User: A lone tryptophan sits among the many glutamates of a site on my target, a bacterial DUF2199 domain-containing protein.

Target: MSTYLCSTCNEQHDELPMCLGSGAPALWYSIPEDERESRAELTSDQCVIDGEHFFILGRILIPVHDGMGPFIWLAWVSLSEANFLRSCELWESKGRESEPPYFGWLQSDLPYTPSTLSLKTQVQTGPVGERPSILLEYTDHPLAIEQHHGISMARVQQIAEAALHR

Starting 78-residue minibinder: MSEEVEAEVLDLGEGRFAVFTPDEVVPVYAPPAYWRYLRDRPSNVRARRLPRGRMRLYIDDYVLAVKNGRVIASRKRR

Computed backbone of the complex, before any changes:
């Protein structure tokens, strides 16, 4: 992959990022900073808040019509306690990808209008070593439209430029 | 919130562990992904009770979160 010409600053930049994400679920950021350690467990892939709210990091795969592979949002989804515990049980179990999808609410506020918070999802477990895939409910929300219909590399560049020039 | 206390972990097999503290013995189940922290008699274990049936186990540089006798998360201690 080559560099791209940025339409915002008119300079060449590194390869377009095909994967962007957030570091924690939205609820985590609402916790006062000095309470986060005592109230939350947060890793690169899991979050538990107050022992009552459970989150997993997954991949929203968005097909790219004119690219070599999908664009990926790394995003947090809330799960029921039962589904979260099941995912923990299977974390390193070969064959786990045969699990039925888990219902969850999106808990990453991605750069869309209206907000992406609390969009309904189905979370599909991937093979061991892979993050789960997140499928948004089919609605008229722009993120859902993008996932279900795909996007162009031009749209990927637009997303990258917004992140770079914030 | 209680203070951290010294603890010992005994492997009972099949993901079951006993956590010994000065005041009690706490049975804990851990899914396989967490076994590496609890097996082989870790030497530096501390435990802390939290509200609503929760506990934290501090093992070396890691924290295991326990709810109602079951490990639900692990992370690096901050």
């Amino acid at each position: 992959m080559s560099t791209y010409l940025c339409s915002t600053c008119n300079e060449q930049h590194d390869e377009l990022p095909m994967c962007l994400g957030s570091g924690a679920p939205a609820l985590w950021y609402s916790i006062p900073e000095d309470e986060r350690e005592s109230r939350a467990e947060l890793t690169s892939d899991q979050c538990v808040i107050d022992g009552e709210h459970f989150f997993i990091l997954g991949r929203i795969l968005i097909p790219v019509h004119d690219g070599m592979g999908p664009f990926i949002w790394l995003a947090w989804v809330s799960l029921s306690e039962a589904n979260f515990l099941r995912s923990c049980e299977l974390w390193e179990s070969k064959g786990r990808e045969s699990e039925p999808p888990y219902f969850g609410w999106l808990q990453s506020d991605l750069p869309y209008t209206p907000s992406t918070l609390s969009l309904k999802t189905q979370v599909q477990t991937g093979p061991v070593g892979e993050r789960p895939s997140i499928l948004l409910e089919y609605t008229d929300h722009p993120l859902a439209i993008e996932q279900h219909h795909g996007i162009s590399m031009a749209r990927v560049q637009q997303i990258a430029e917004a992140a770079l020039h914030r | 919130m209680s203070e951290e206390v010294e603890a010992e972990v005994l492997d009972l097999g099949e993901g079951r562990f006993a956590v010994f503290t000065p005041d009690e013995v706490v049975p804990v189940y851990a899914p396989p992904a967490y076994w590496r922290y609890l097996r082989d008699r870790p030497s530096n274990v501390r435990a802390r009770r939290l509200p609503r049936g929760r506990m934290r186990l501090y093992i070396d540089d890691y924290v295991l979160a326990v709810k109602n006798g079951r490990v639900i998360a692990s992370r690096k201690r901050r």

Model: Every structure and binding outcome discussed here is computed, not measured.

User: I'm thinking about phenylalanine in place of Tyr34 and leucine in place of Arg56 in the binder. Helical Tyr34 grazes target Gln46 and Cys88; Arg56, on strand 5, pairs with target Glu41 and hydrogen-bonds to nearby backbone. Worth it?

Model: Probably not; binding is predicted to fall. No reliable arrangement emerges. Losing arginine's polar bonds may be responsible, though neither mutation is isolated. The start remains the working design.

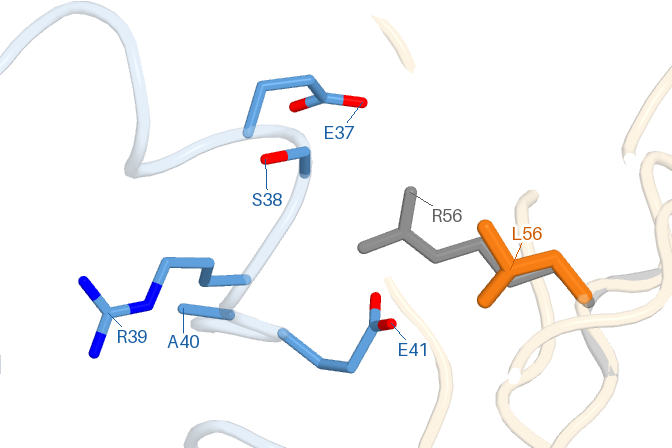
Leucine (orange) in place of Arg56 (gray), overlaid on the earlier pose beside target Glu37 through Glu41 (blue). Each close-up shows one of several predicted models, with close polar atoms joined by dashes; only those that persist from model to model count as bonds in the text.

User: Would arginine in place of Trp35, a binder helix residue without steady target contact, help or hurt?

Model: Help, by prediction, and it joins the working design. Arginine makes no steady contact either. Binder Tyr34 gains a hydrogen bond to target Gln46, so the benefit may be indirect.

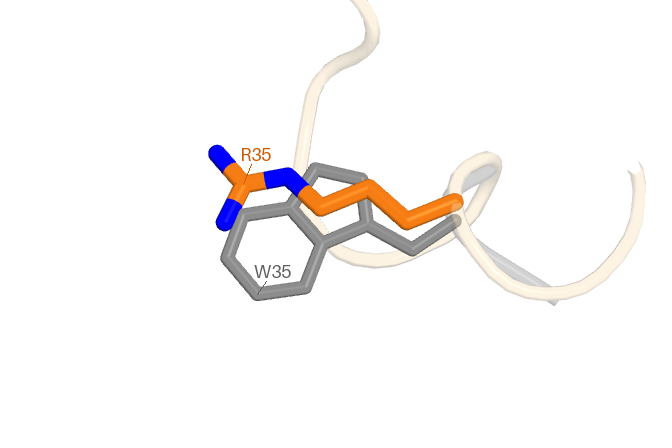
Arginine in place of Trp35, with no target residue close enough to draw.

User: Binder Ala73, on strand 7, only brushes target Glu41 and Gln46. Would leucine in its place strengthen the grip?

Model: Yes, predicted binding strengthens greatly, and leucine is kept. It rests against target Glu41, Thr43 and Gln46, probably filling space alanine leaves empty. Binder Met1 and Arg54 also gain contact with target Ser38, while Tyr34 loses its new hydrogen bond.

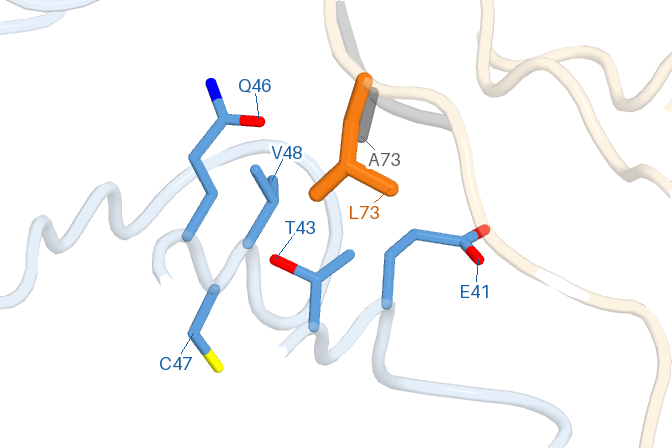
Leucine in place of Ala73, beside target Glu41, Thr43 and Gln46.

User: What's your verdict on leucine in place of Ser74 with glutamate in place of Lys76? On that same strand, Ser74 skims target Thr43 and Lys76 has no lasting partner.

Model: A help, as modelled, so both carry forward. The contacts are essentially unchanged and don't explain the gain.

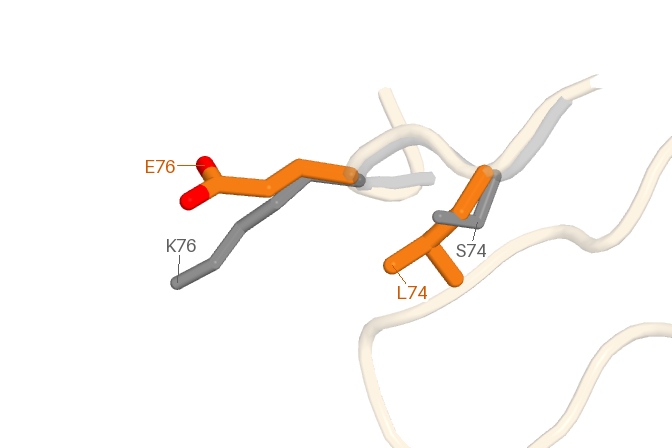
Leucine in place of Ser74 and glutamate in place of Lys76, with no target residue close enough to draw.

User: Say whether isoleucine in place of Tyr34, which lightly touches target Gln46 and Cys88, hurts or helps.

Model: Neither, in the prediction, so tyrosine stays. Isoleucine makes no steady contact, and gains and losses elsewhere seem to offset each other.

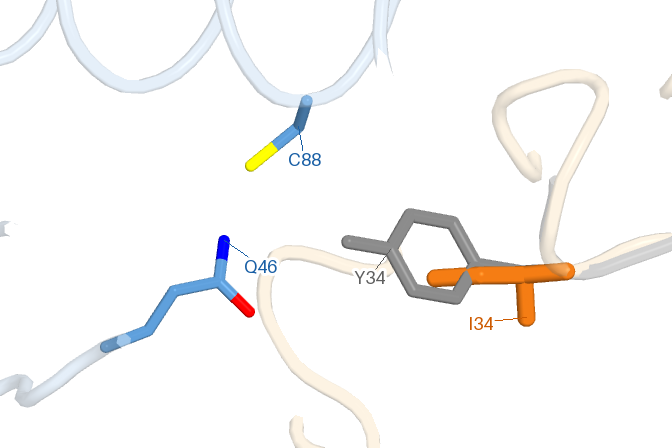
Isoleucine in place of Tyr34, with target Gln46 and Cys88.

User: Good or bad for binding: arginine in place of Tyr29, which lies on binder strand 3, leaning on and hydrogen-bonding to target Glu89?

Model: Bad, as computed, and not kept. Despite its complementary charge, arginine finds no steady partner, suggesting that tyrosine's fit matters more than charge.

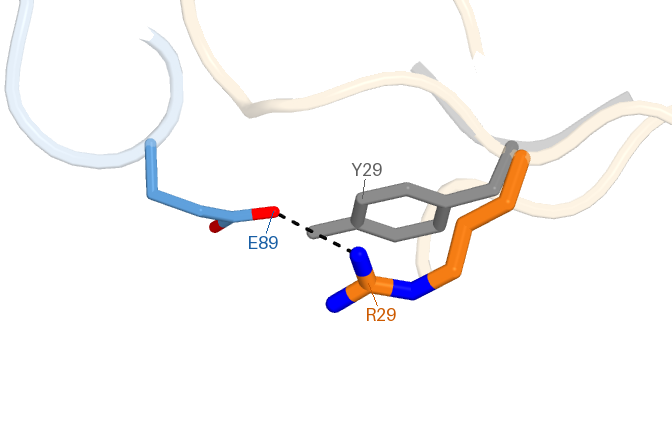
Arginine in place of Tyr29, with target Glu89.

User: Binder Ile72, on strand 7, nestles against target Val48 and Leu85. Is arginine in its place worth it?

Model: Probably not; a large drop is predicted, so isoleucine stays. No dependable complex forms in the model, plausibly because burying a charge against hydrophobic residues is costly.

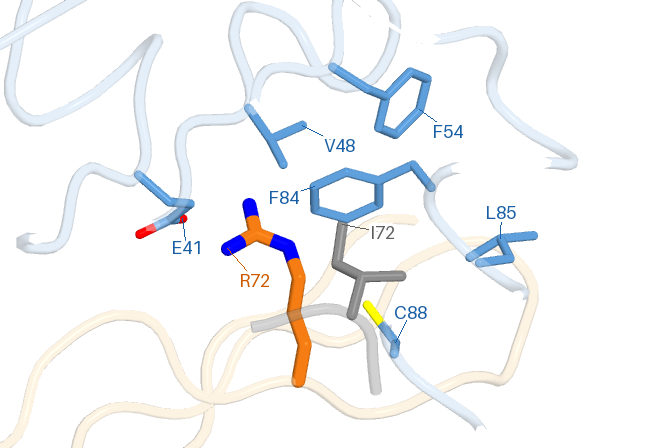
Arginine in place of Ile72, overlaid on the earlier pose near target Val48, Phe54, Phe84 and Leu85.

User: Would asparagine in place of Ala33 and histidine in place of Ile72 help or hurt? Ala33, in the binder's helix, touches target Trp91 and Glu92; Ile72 covers target Val48 and Leu85.

Model: Hurt badly, by prediction; neither is kept. Asparagine hydrogen-bonds to target Cys88's backbone. Histidine meets target Phe54 and Leu85 and bonds to Glu81, but binder Lys67 and Arg70 lose their salt bridges. The new polar bonds apparently don't repay the disruption.

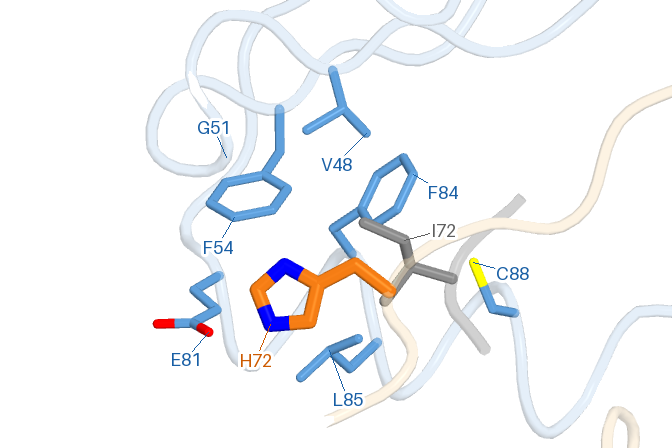
Histidine in place of Ile72, near target Val48, Phe54, Glu81 and Leu85.

User: Would asparagine in place of Tyr34 and tyrosine in place of Leu73 strengthen the grip? Tyr34 grazes target Gln46 and Cys88; Leu73 contacts target Glu41, Thr43 and Gln46.

Model: No, the modelled grip weakens sharply, and both are dropped. The binder's placement becomes uncertain. Tyrosine may be too bulky at 73, though the asparagine could contribute.

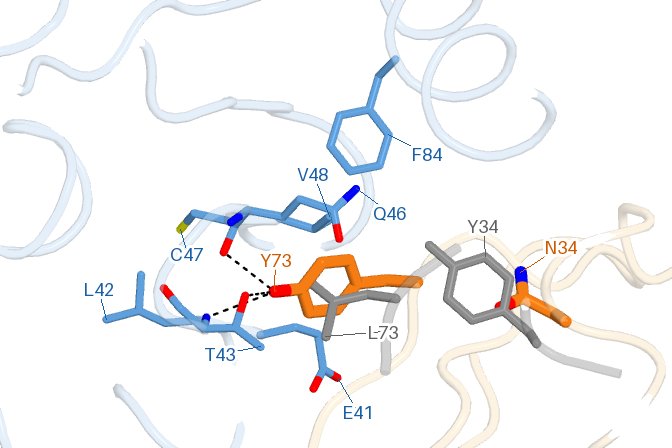
Tyrosine in place of Leu73 and asparagine in place of Tyr34, with target Glu41, Thr43 and Gln46.

User: Your verdict on arginine in place of Tyr29, target Glu89's partner, with proline in place of Leu73, which lies against target Glu41, Thr43 and Gln46?

Model: A major predicted hindrance, so neither stays. There is no trustworthy bound structure. This arginine already hurts alone, and proline, lacking a backbone amide hydrogen, may distort the strand.

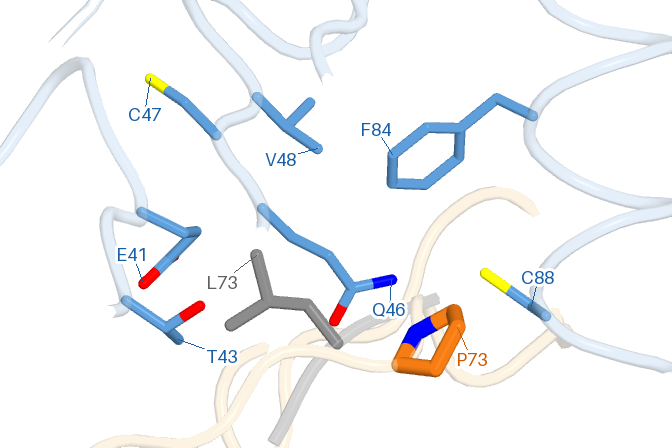
Proline in place of Leu73, overlaid on the earlier pose near target Glu41, Thr43 and Gln46.

User: Say whether lysine in place of Ala65, on binder strand 6 against target Glu41, hurts or helps.

Model: It hurts predicted binding severely, so alanine remains. The model settles on no convincing arrangement. Lysine's charge suits glutamate, but there is probably too little room for it.

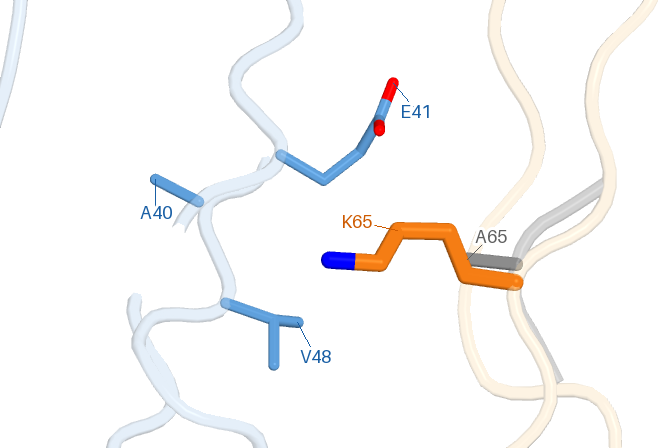
Lysine in place of Ala65, with target Ala40, Glu41 and Val48.

User: Good or bad: tyrosine in place of Arg54 and phenylalanine in place of Ile72? Arg54, on binder strand 5, bonds to target Glu41 and Ser38's backbone and touches Gly51; Ile72 meets target Val48 and Leu85.

Model: Very bad, as computed; this step is discarded. Tyrosine hydrogen-bonds to target Glu41 but cannot form a salt bridge, and phenylalanine touches target Val48, Phe84 and Cys88. Binder Tyr29 loses target Glu89, suggesting that the rings shift the interface.

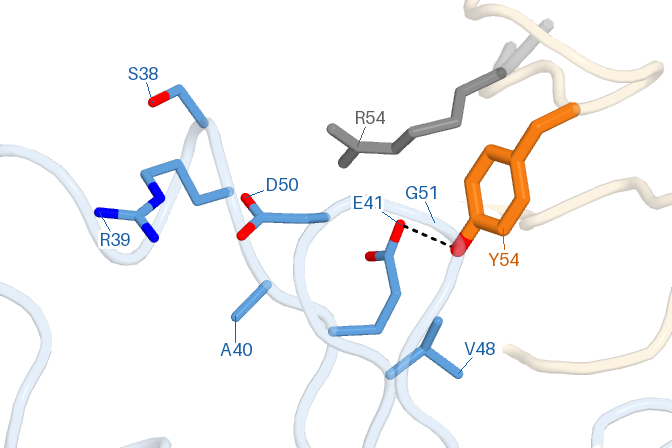
Tyrosine in place of Arg54, near target Ser38, Glu41, Val48 and Gly51.

User: I'm considering tryptophan in place of Arg56, now salt-bridged to target Glu37 and Glu41, with valine in place of Ile72, over target Val48 and Leu85. Worth it?

Model: Probably not; binding is predicted to fall steeply, and neither is adopted. With no reliable structure, lost charge pairing and reduced hydrophobic contact are both plausible causes.

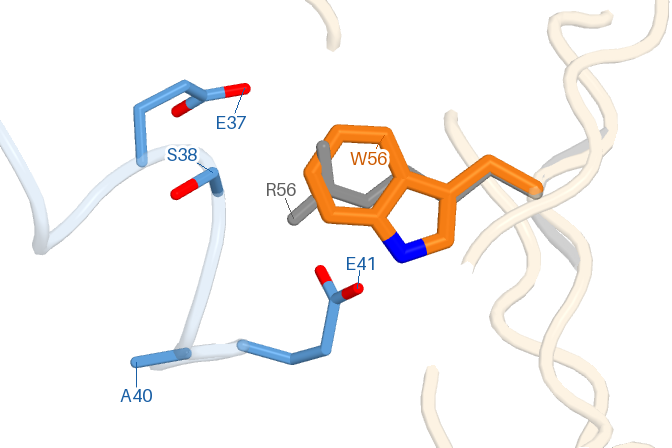
Tryptophan in place of Arg56, overlaid on the earlier pose near target Glu37 and Glu41.

User: Would methionine in place of Tyr29, which hydrogen-bonds to target Glu89, help or hurt?

Model: Hurt, in the prediction, so tyrosine stays. Like arginine, methionine makes no steady contact. The rigid ring probably holds tyrosine's hydroxyl where the glutamate can reach it.

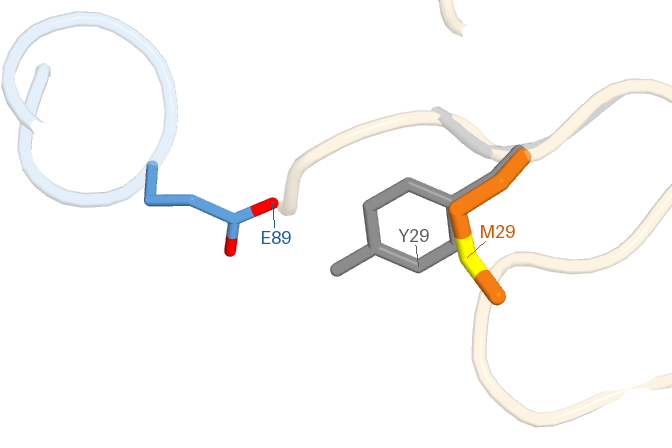
Methionine in place of Tyr29, with target Glu89.

User: Would tryptophan in place of Ala33, which sits against target Trp91 and Glu92, strengthen the grip?

Model: No, it weakens the expected grip and is set aside. Tryptophan touches the same partners, and binder Arg52 gains a salt bridge to target Asp50, so the contacts don't explain the loss.

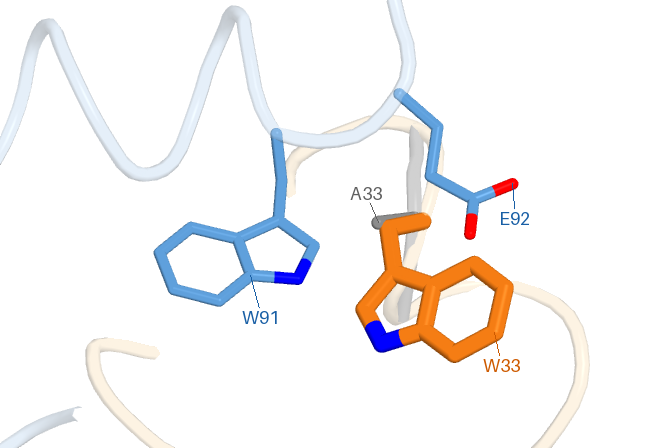
Tryptophan in place of Ala33, beside target Trp91 and Glu92.

User: Could I have your verdict on leucine in place of Arg75, which forms a salt bridge from binder strand 7 to target Glu41?

Model: A large hindrance, as modelled; arginine remains. Leucine lies against target Glu41, Leu42 and Thr43, but the broader contact apparently cannot replace the charge pair.

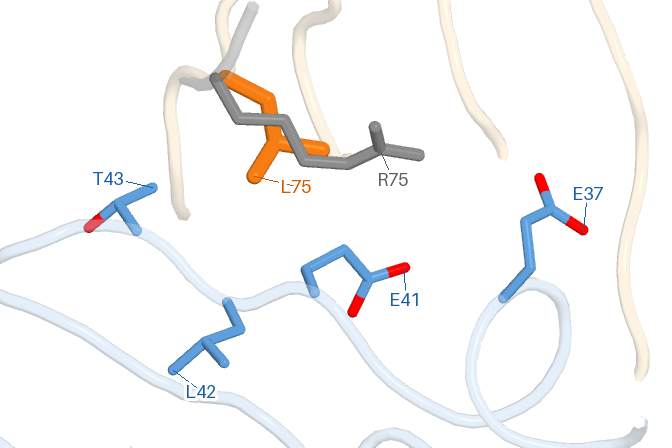
Leucine in place of Arg75, near target Glu37, Glu41, Leu42 and Thr43.

User: Good or bad: leucine in place of Lys67 and asparagine in place of Ile72? Lys67, on binder strand 6, bonds to target Glu81 and Gly51's backbone; Ile72 rests on target Val48 and Leu85.

Model: Very bad for predicted binding, and neither is kept. Leucine touches target Gly51 and Phe54 without lysine's bonds. Asparagine meets target Phe84 and makes a backbone hydrogen bond to Gln46. Losing the salt bridge, isoleucine's packing or both could explain it.

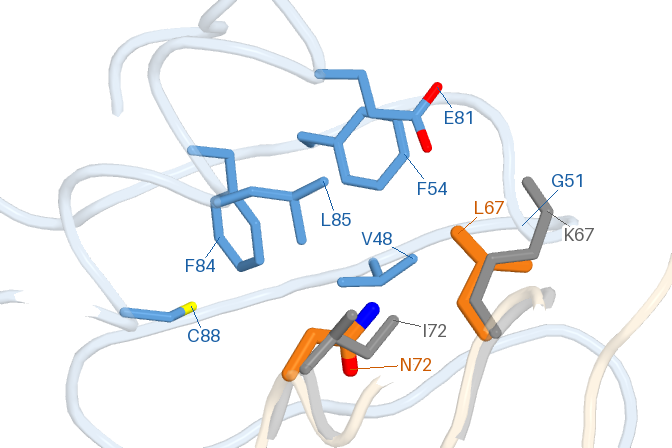
Asparagine in place of Ile72 and leucine in place of Lys67, near target Val48, Phe54, Glu81 and Leu85.

User: Which design comes out best, and what does this target want?

Model: The best has arginine in place of Trp35, leucine in place of both Ala73 and Ser74, and glutamate in place of Lys76. It is predicted to bind far better than the start, with a confidently modelled interface.

Final design: MSEEVEAEVLDLGEGRFAVFTPDEVVPVYAPPAYRRYLRDRPSNVRARRLPRGRMRLYIDDYVLAVKNGRVILLRERR

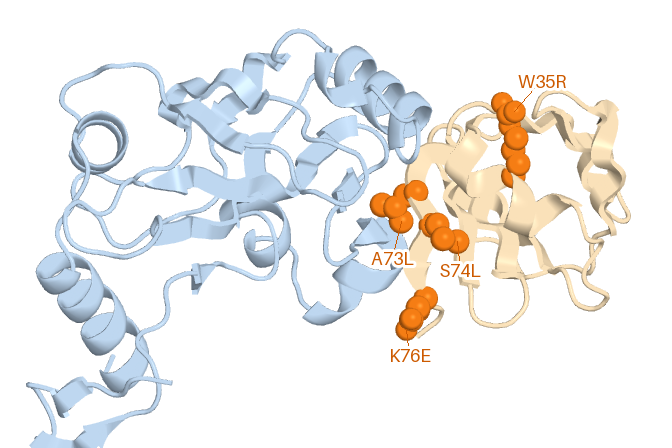
The final complex, with the target pale blue, the binder pale orange and mutated side chains as orange spheres.

The predictions favor positive side chains around a snug hydrophobic center. Binder Arg54, Arg56 and Arg75 converge on target Glu41, while binder Arg36, Arg52, Lys67 and Arg70 pair with target Glu92, Glu52, Glu81 and Glu89, respectively. In the center, branched hydrophobic residues fare best: binder Ile72 against target Val48 and Leu85, and binder Leu73 across target Glu41, Thr43 and Gln46.

They also favor keeping binder Tyr29 for target Glu89, and small side chains at binder positions 33 and 65. They argue against putting a charge at 72, trading salt bridges for hydrophobic contact, or adding a long positive side chain merely because a glutamate is near.